# Fitting a helical minibinder to a CRP-like regulator

How can a binder cover a long strip of hydrophobic side chains while accommodating the charged groups along its edges? That is the problem posed by this site on the CRP-like cAMP-activated global transcriptional regulator from Actinomycetota, a surface of helices flanked by strands and loops.

Target sequence: MAGGEFAWLLEEAPREVGELLQRARRRRFAAGEVVFHAGDPADTMHLVRSGRFAVRIVTEFGDVATLNVVGPGSAFGELALLTPGAPRSATVAALEDGETLSIHEIEFKRLRAQRPETDSLLIGVLAARVRQLSEELVEALYLPADTRVRRRLLDAVAAYGPVEAGAVVPLTQEELASMAGTSRATVNRVLREEQDHGSVELGRGRTTLVDPAALEHRARGLFT

Starting design, an 88-residue minibinder: MKKKEDRRREYADKLIKNLIQLEELLQKFKRKRRELRQEFRKAEKNGGDDSTKKEIKKRFKNLKKEFAKVFLEFWEEFEKYEKEAEKR

Backbone model:
């Protein structure tokens, strides 16, 4: 399974982080279950142990847009630890049966007061997020929609498992359009191009990788 | 009272604030890019007003500047935080 930025926490955590994880609560979610809604007071961060979770917003036009899909070894809701009580900026829902380790901001605050070394977890979270935002900014500035669609498809595959031939992404083209920040028509055109090249195979509500290397090559765009 | 830890947490709090602002600016950037694309298509089909497209492009440019400023402020605060960690 492809590792998320926090896979090391699930496998082998430093002592001070291990104490925090021992106080984390295991949470189980059924497919379709909402973990939290946008606007809810933020009080927990979730480390995904299994399953896939969609991060969704309501646009200013009332439409629901999926921003990201988060899988095992990744996290969501981390701002709860950084700015407790702030409204959730997104709704998170399980796409399939899943489990998280839920870390409450009070437990994090308590450990942080006792062990200043806990700030290294905070800084690690910030650094990973800044790296992600830097990449998103560069994409927003310089990448054409076509390349963004290809990258979001690969990101989605990685959230479901290894990026290899036969991998299936059960996301709709509308969901991919939301993630890539483009129209459904653009996603459809790009995916048909990839199918014509033999790199993907399209099905109802799903896309199957056939030649991931070819898709990865075309997803490089301006950054080589 | 541990003043060194208070300063580290103060820098961490500023990093958090800058992170939140960067996310907000990025979302504004993405939204305006989508709007600009829609307005350009509409203007091309209807022979529409170029001043509207120019204004949206100007706002887009200003958002880039705002993002870059906050991004540099983040790095400045990150360096302060790292420096305080080295004084152990």
């Amino acid at each position: 399974m492809a590792g998320g930025e926090f896979a090391w926490l699930l496998e082998e955590a430093p002592r001070e982080v291990g104490e925090l994880l021992q106080r984390a609560r295991r949470r189980r979610f059924a497919a379709g279950e909402v973990v939290f809604h946008a606007g809810d007071p933020a009080d927990t961060m979730h480390l995904v142990r299994s399953g896939r979770f969609a991060v969704r917003i309501v646009t200013e036009f009332g439409d629901v847009a999926t921003l990201n899909v988060v899988g095992p070894g990744s996290a969501f809701g981390e701002l709860a630890l950084l700015t407790p009580g702030a409204p959730r900026s997104a709704t998170v829902a399980a796409l399939e049966d899943g489990e998280t380790l839920s870390i409450h901001e009070i437990e994090f605050k308590r450990l942080r007061a006792q062990r200043p070394e806990t700030d290294s977890l905070l800084i690690g979270v910030l650094a990973a997020r800044v790296r992600q935002l830097s990449e998103e900014l560069v994409e927003a500035l310089y990448l054409p929609a076509d390349t963004r669609v290809r990258r979001r498809l690969l990101d989605a595959v990685a959230a479901y498992g290894p990026v290899e031939a036969g991998a299936v992404v059960p996301l709709t083209q509308e969901e991919l359009a939301s993630m890539a920040g483009t129209s459904r028509a653009t996603v459809n055109r790009v995916l048909r191009e990839e199918q014509d090249h033999g790199s993907v195979e399209l099905g109802r509500g799903r896309t199957t990788l056939v030649d991931p290397a070819a898709l990865e090559h075309r997803a490089r765009g301006l950054f080589t | 009272m541990k003043k060194k830890e208070d300063r580290r947490r103060e820098y961490a709090d500023k990093l958090i604030k800058n992170l939140i602002q960067l996310e907000e600016l990025l979302q504004k950037f993405k939204r305006k890019r989508r709007e600009l694309r829609q307005e350009f298509r509409k203007a091309e089909k209807n022979g529409g007003d170029d001043s509207t497209k120019k204004e949206i492009k100007k706002r887009f440019k200003n958002l880039k500047k705002e993002f870059a400023k906050v991004f540099l402020e983040f790095w400045e605060e990150f360096e302060k935080y790292e420096k305080e960690a080295e004084k152990r």

Every structure and effect here is computed, with outcomes reflecting how well the modelled interface rates, and nothing is measured. All mutations are in the binder, and each variant is built on and compared with the current lead, the best design so far.

## The helical face

What happens on changing glutamate 23 to aspartate and leucine 26 to valine?

Prediction: The pair is damaging. In the binder's first helix, Glu23 forms a salt bridge with target Arg129, and Leu26 rests against target Glu136 and Leu137. Shorter side chains may fall short of these partners, but the variant has no reliable pose to confirm this.

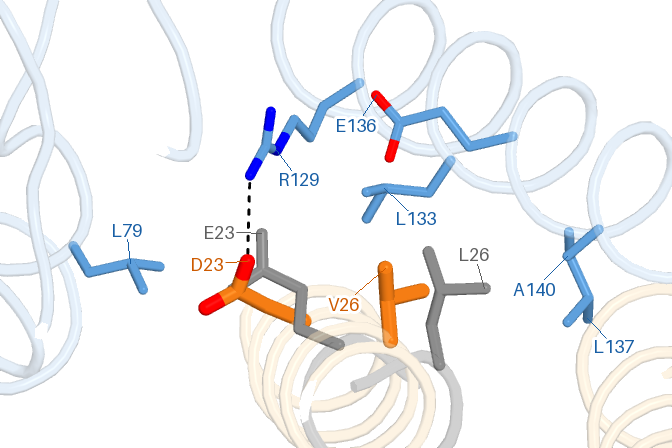
Leucine 26 to valine and glutamate 23 to aspartate near target Arg129, Leu133 and Leu137, with old side chains gray, new ones orange and target residues blue. Each close-up shows one of several predicted models, with close polar atoms joined by dashes; only those that persist from model to model count as bonds in the text.

What about glutamate 5 to aspartate, isoleucine 16 to leucine, arginine 33 to tyrosine and phenylalanine 67 to arginine?

Prediction: This set is damaging, and its placement is uncertain. The original residues meet target Pro116, Leu82, the Ala140 backbone and Leu137, respectively. A charge from the second helix beside Leu137 could be costly, though no mutation is isolated.

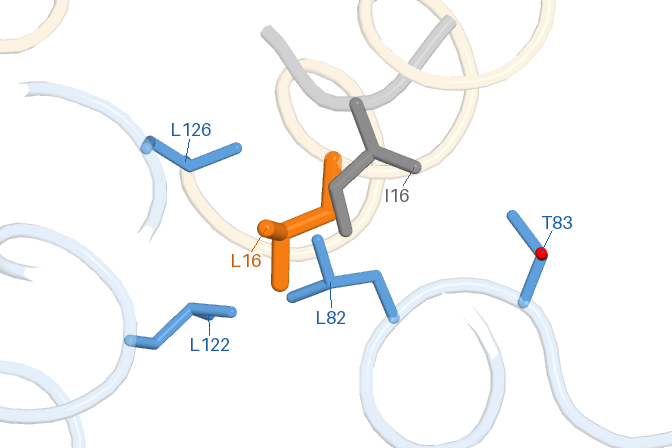
Isoleucine 16 to leucine, overlaid on the earlier pose near target Leu82 and Leu126.

How does the design take isoleucine 16 to glutamate, leucine 19 to isoleucine, glutamate 23 to leucine and phenylalanine 78 to tyrosine?

Prediction: The combination is damaging. Binder Ile16 contacts target Leu82, Leu19 contacts target Arg129 and Val130, and Phe78 has no consistent partner. With no dependable new pose, plausible costs include a carboxylate beside Leu82 and the removal of binder Glu23's polar group.

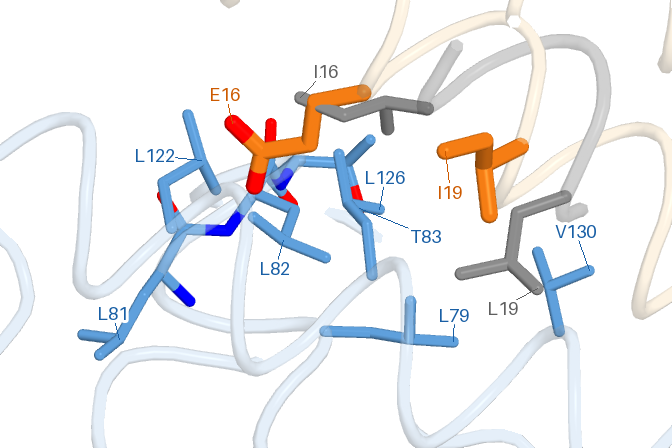
Isoleucine 16 to glutamate and leucine 19 to isoleucine, overlaid on the earlier pose near target Leu79, Leu82 and Val130.

## Around target Arg112 and Asp119

What follows from arginine 8 to isoleucine with glutamate 24 to asparagine?

Prediction: The pair is strongly advantageous and becomes the current lead. Near the binder's N-terminus, Arg8 only grazes target Asp119, whereas Ile8 sits against it, as binder Arg9 now does too. Position 24 makes no lasting contact in either form. Closer seating may explain the gain, but the two mutations share the credit.

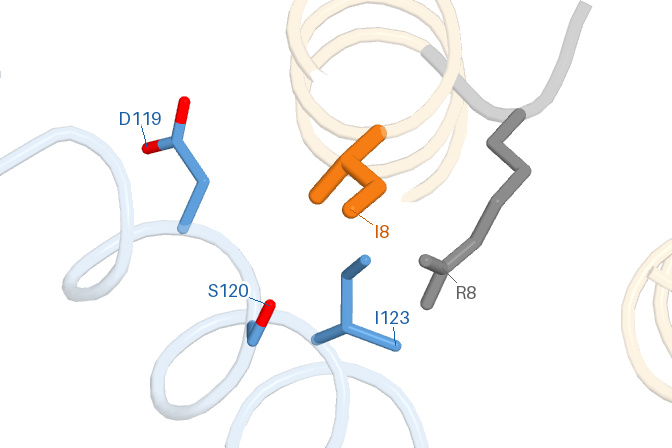
Arginine 8 to isoleucine near target Asp119 and Ile123, with the old binder overlaid on the new pose.

What if we change arginine 9 to tyrosine and leucine 22 to tyrosine?

Prediction: The effect is severely damaging. Binder Arg9 hydrogen-bonds to the target's Arg112 backbone and pairs with its Asp119, while Leu22 nestles against target Val130, Leu133 and Ser134. Tyrosine cannot keep that salt bridge and may crowd the second site; its placement is unresolved.

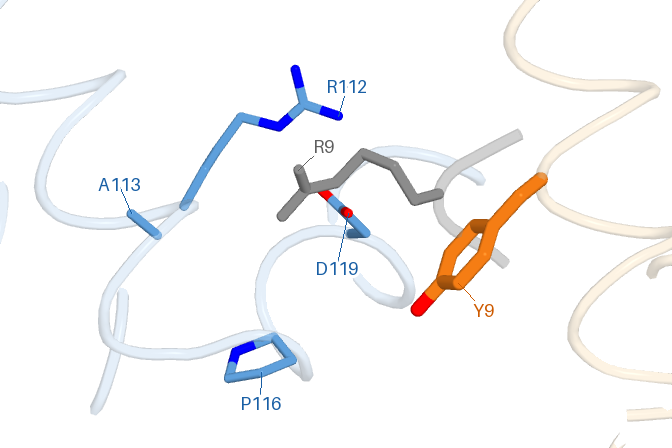
Arginine 9 to tyrosine, overlaid on the earlier pose near target Arg112 and Asp119.

And aspartate 13 to lysine, leucine 15 to isoleucine, isoleucine 20 to threonine and phenylalanine 74 to arginine?

Prediction: These are very damaging together, leaving no trustworthy pose. Binder Asp13 pairs with target Arg112, which lysine would probably repel. Leu15 covers target Ile123, Leu126 and Ala127, Ile20 meets target Thr83, and Phe74 meets target Val130, so nonpolar packing may suffer too.

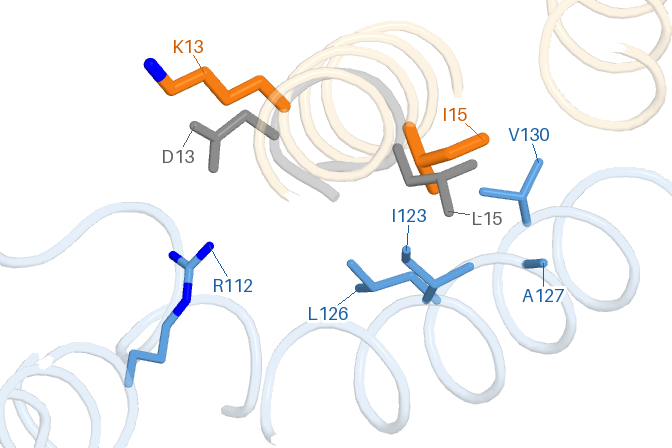
Leucine 15 to isoleucine and aspartate 13 to lysine, overlaid on the earlier pose near target Arg112, Ile123 and Leu126.

## The central helix and neighbouring strands

What comes of leucine 22 to phenylalanine, leucine 26 to isoleucine, phenylalanine 29 to tryptophan and arginine 33 to isoleucine?

Prediction: The set is highly damaging. The binder shifts: Phe22 keeps only target Val130, position 26 moves from target Glu136 and Leu137 to Leu133, and Trp29 meets target Leu137 while Ile33 takes over its former partners, Ala140 and Leu141. Binder Ile8 and Arg9 lose their packing against target Asp119. Larger rings may push the helix out of register.

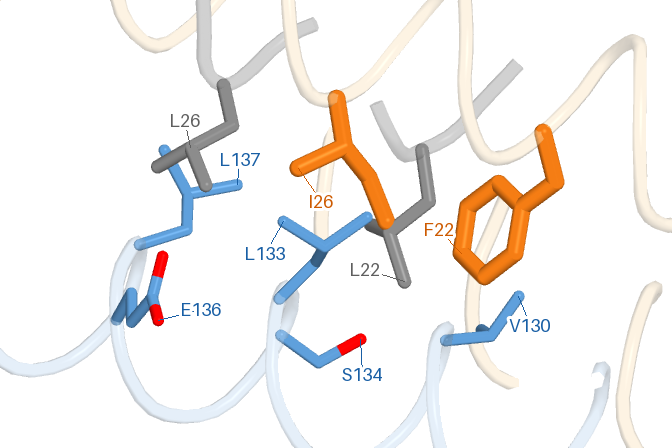
Leucine 26 to isoleucine and leucine 22 to phenylalanine near target Val130, Leu133 and Leu137.

What does arginine 34 to histidine do alone?

Prediction: It is advantageous and carries forward. Binder Arg34's salt bridge with target Glu60 gives way to His34 lying against target Thr59 and Ala65. Binder Gln27, Lys30 and Arg31 also gain contacts with target Ser89, Leu67 and Ile57, respectively. The compact ring seems to let the helix settle against the strands.

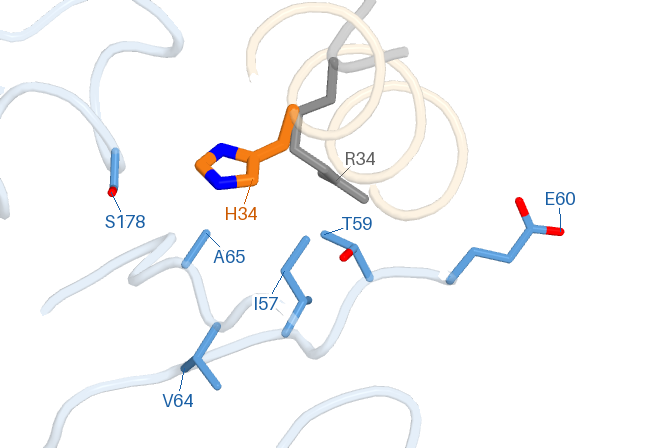
Arginine 34 to histidine near target Thr59, Glu60 and Ala65.

How do isoleucine 16 to alanine, leucine 19 to alanine, glutamine 27 to tyrosine and arginine 41 to aspartate fare?

Prediction: Together they are advantageous, and all enter the current lead. Ala16 retains target Leu82 and Leu126, while position 19 trades target Arg129, Val130 and Leu133 for Leu79. Tyr27 exchanges a hydrogen bond to target Ser89 for packing against Leu67, Ser89 and Ala90, and binder Glu23 picks up a bond to that serine.

Position 41 loses its salt bridge to target Glu174, and the binder's second helix sheds some contacts. Small side chains may let the first helix lie closer, though individual contributions are unknown.

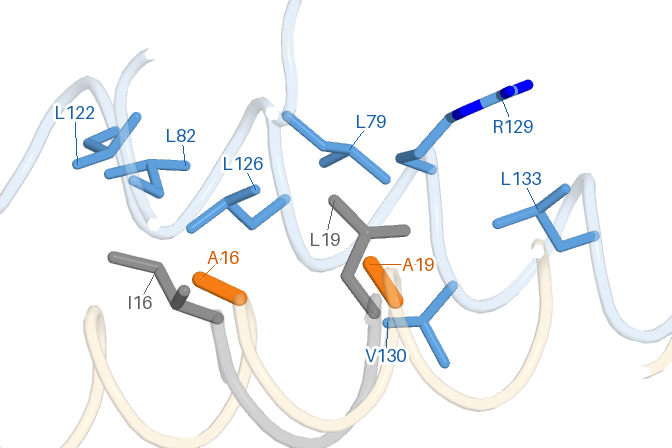
Leucine 19 to alanine and isoleucine 16 to alanine near target Leu79, Leu82 and Leu126.

## The flanks of the helical face

What is the effect of phenylalanine 71 to isoleucine?

Prediction: This mutation is damaging. From the binder's second helix, Phe71 spans target Ser134, Leu137 and Val138, whereas Ile71 reaches Leu137 and Leu141. Binder Lys64 and Trp75 gain contacts, but apparently cannot make up for the broad ring.

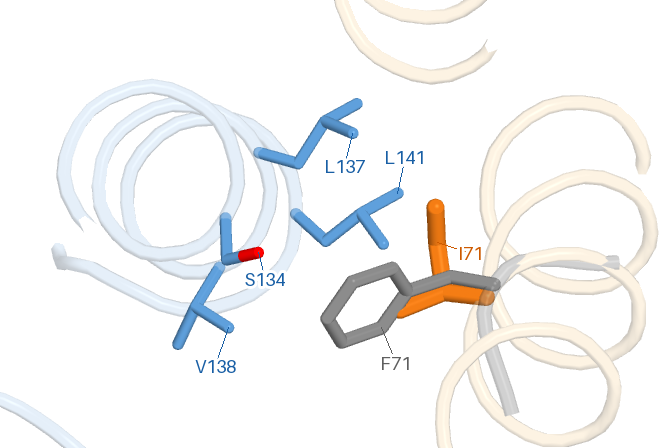
Phenylalanine 71 to isoleucine near target Ser134, Leu137, Val138 and Leu141.

Where does asparagine 18 to valine leave the design?

Prediction: It is tolerated, and the current lead stays. Binder Asn18 brushes target Val130, and valine makes fuller contact. The nonpolar match is reasonable but brings no clear benefit.

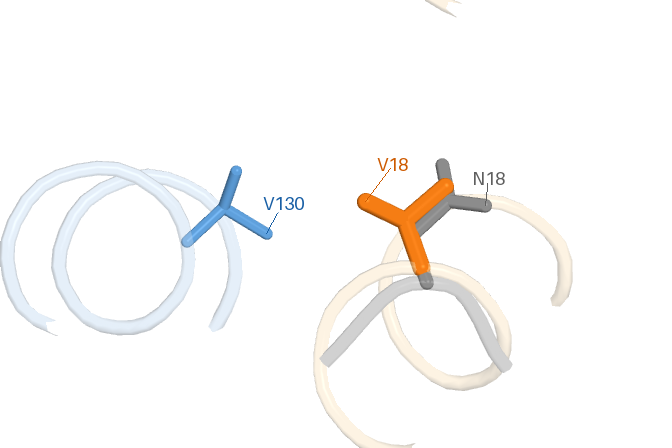
Asparagine 18 to valine beside target Val130.

What about arginine 33 to histidine with phenylalanine 67 to valine?

Prediction: The pair is tolerated, without being adopted. His33 removes a positive charge near target Arg148 but loosens contact with target Gly181. Val67 meets target Leu141 more fully than Phe67 does, and binder Arg37 reaches target Thr182 and Ser183. Gains and losses may cancel.

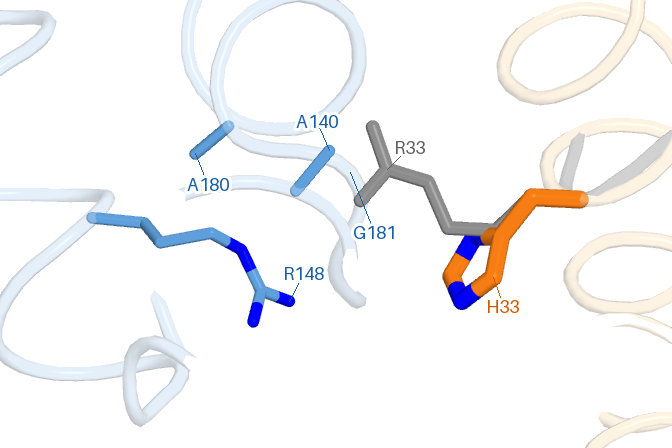
Arginine 33 to histidine near target Arg148 and Gly181.

How does the first helix respond to lysine 17 to glycine?

Prediction: The change is tolerated but not kept. Neither residue holds a target contact, which may explain the indifference, although glycine generally weakens helices. Added contacts elsewhere, such as binder Ala12 with target Ile123, leave the outcome about level.

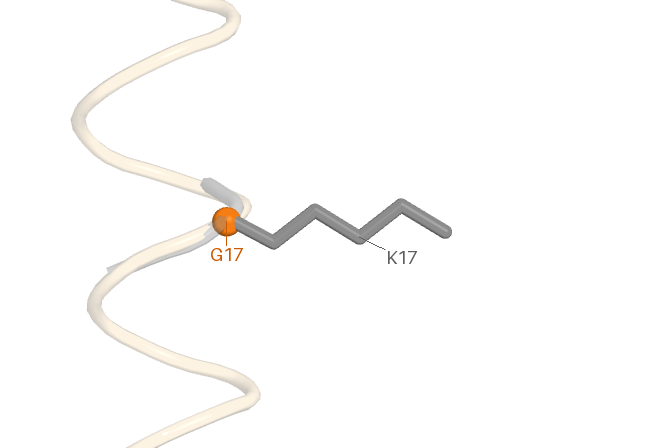
Lysine 17 to glycine, with no target residue near enough to draw.

## Around target Leu79 and Ser89

What results from isoleucine 20 to tyrosine and glutamate 23 to glutamine?

Prediction: Both together are tolerated, leaving the current lead in place. Tyr20 keeps target Leu79 and Thr83, adds Ala80 and Ala86, and hydrogen-bonds to the Pro87 backbone. Gln23 preserves the bond to target Ser89, losing both the Arg129 salt bridge and the like charge near target Glu78. That bridge appears dispensable in this combination.

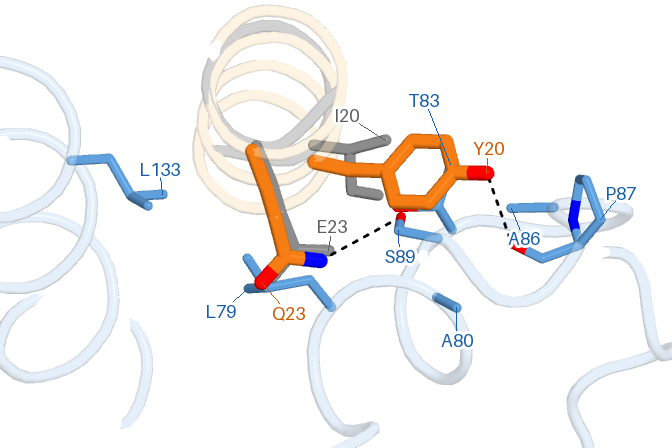
Glutamate 23 to glutamine and isoleucine 20 to tyrosine near target Leu79, Pro87 and Ser89.

What about isoleucine 20 to histidine, glutamate 23 to leucine, leucine 26 to arginine and arginine 31 to histidine?

Prediction: This variant is damaging. His20 adds target Ala80 and Ala86, and His31 keeps target Ile57 and Thr59. Leu23, however, loses the polar links to target Ser89 and Arg129, and Arg26 gives up target Leu137 while forming a salt bridge with Glu136. Either trade could be responsible.

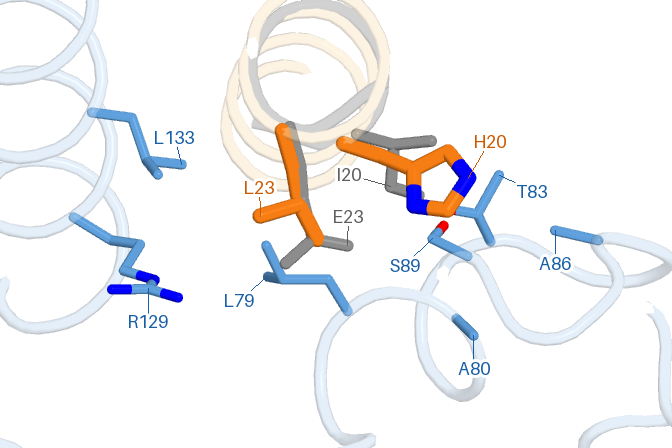
Glutamate 23 to leucine and isoleucine 20 to histidine near target Leu79, Ser89 and Arg129.

## The whole interface

The best design carries Ile8, Ala16, Ala19, Asn24, Tyr27, His34 and Asp41. It is predicted to be strongly advantageous over the start, with a confidently modelled interface.

Final sequence: MKKKEDRIREYADKLAKNAIQLENLLYKFKRKRHELRQEFDKAEKNGGDDSTKKEIKKRFKNLKKEFAKVFLEFWEEFEKYEKEAEKR

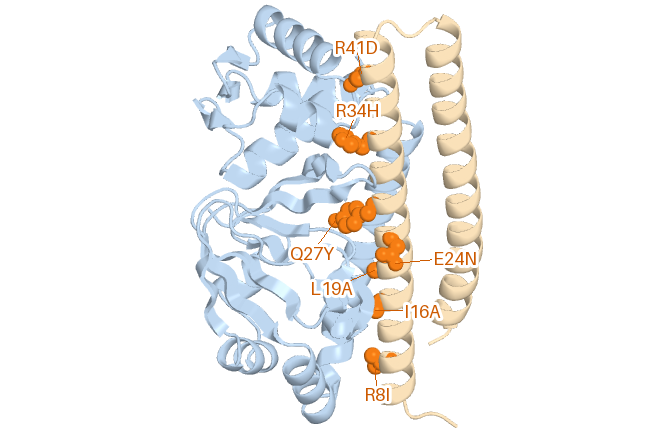
The final complex, with the target pale blue, the binder pale orange and side chains that differ from the start as orange spheres.

The predictions favor a first helix lying close along the target. Binder Leu15, Leu22, Leu26 and Phe29 cover the target's hydrophobic strip from Ile123 to Leu141, supported by an aromatic ring at binder position 71. Binder Arg9 and Asp13 complement target Asp119 and Arg112, and a polar glutamate or glutamine at binder position 23 reaches target Ser89.

Against the target's strands, the predictions favor histidine at binder position 34. They also favor Ile8, small residues at 16 and 19, and Tyr27, though only as parts of combined changes. Binder positions 17 and 18 appear permissive.

Avoid replacing the ring at 71 with isoleucine. With less certainty, since these mutations come in groups, avoid larger rings at 22 and 29, charges against the target's hydrophobic patches, leucine at 23, and losing the complementary charges at 9 and 13.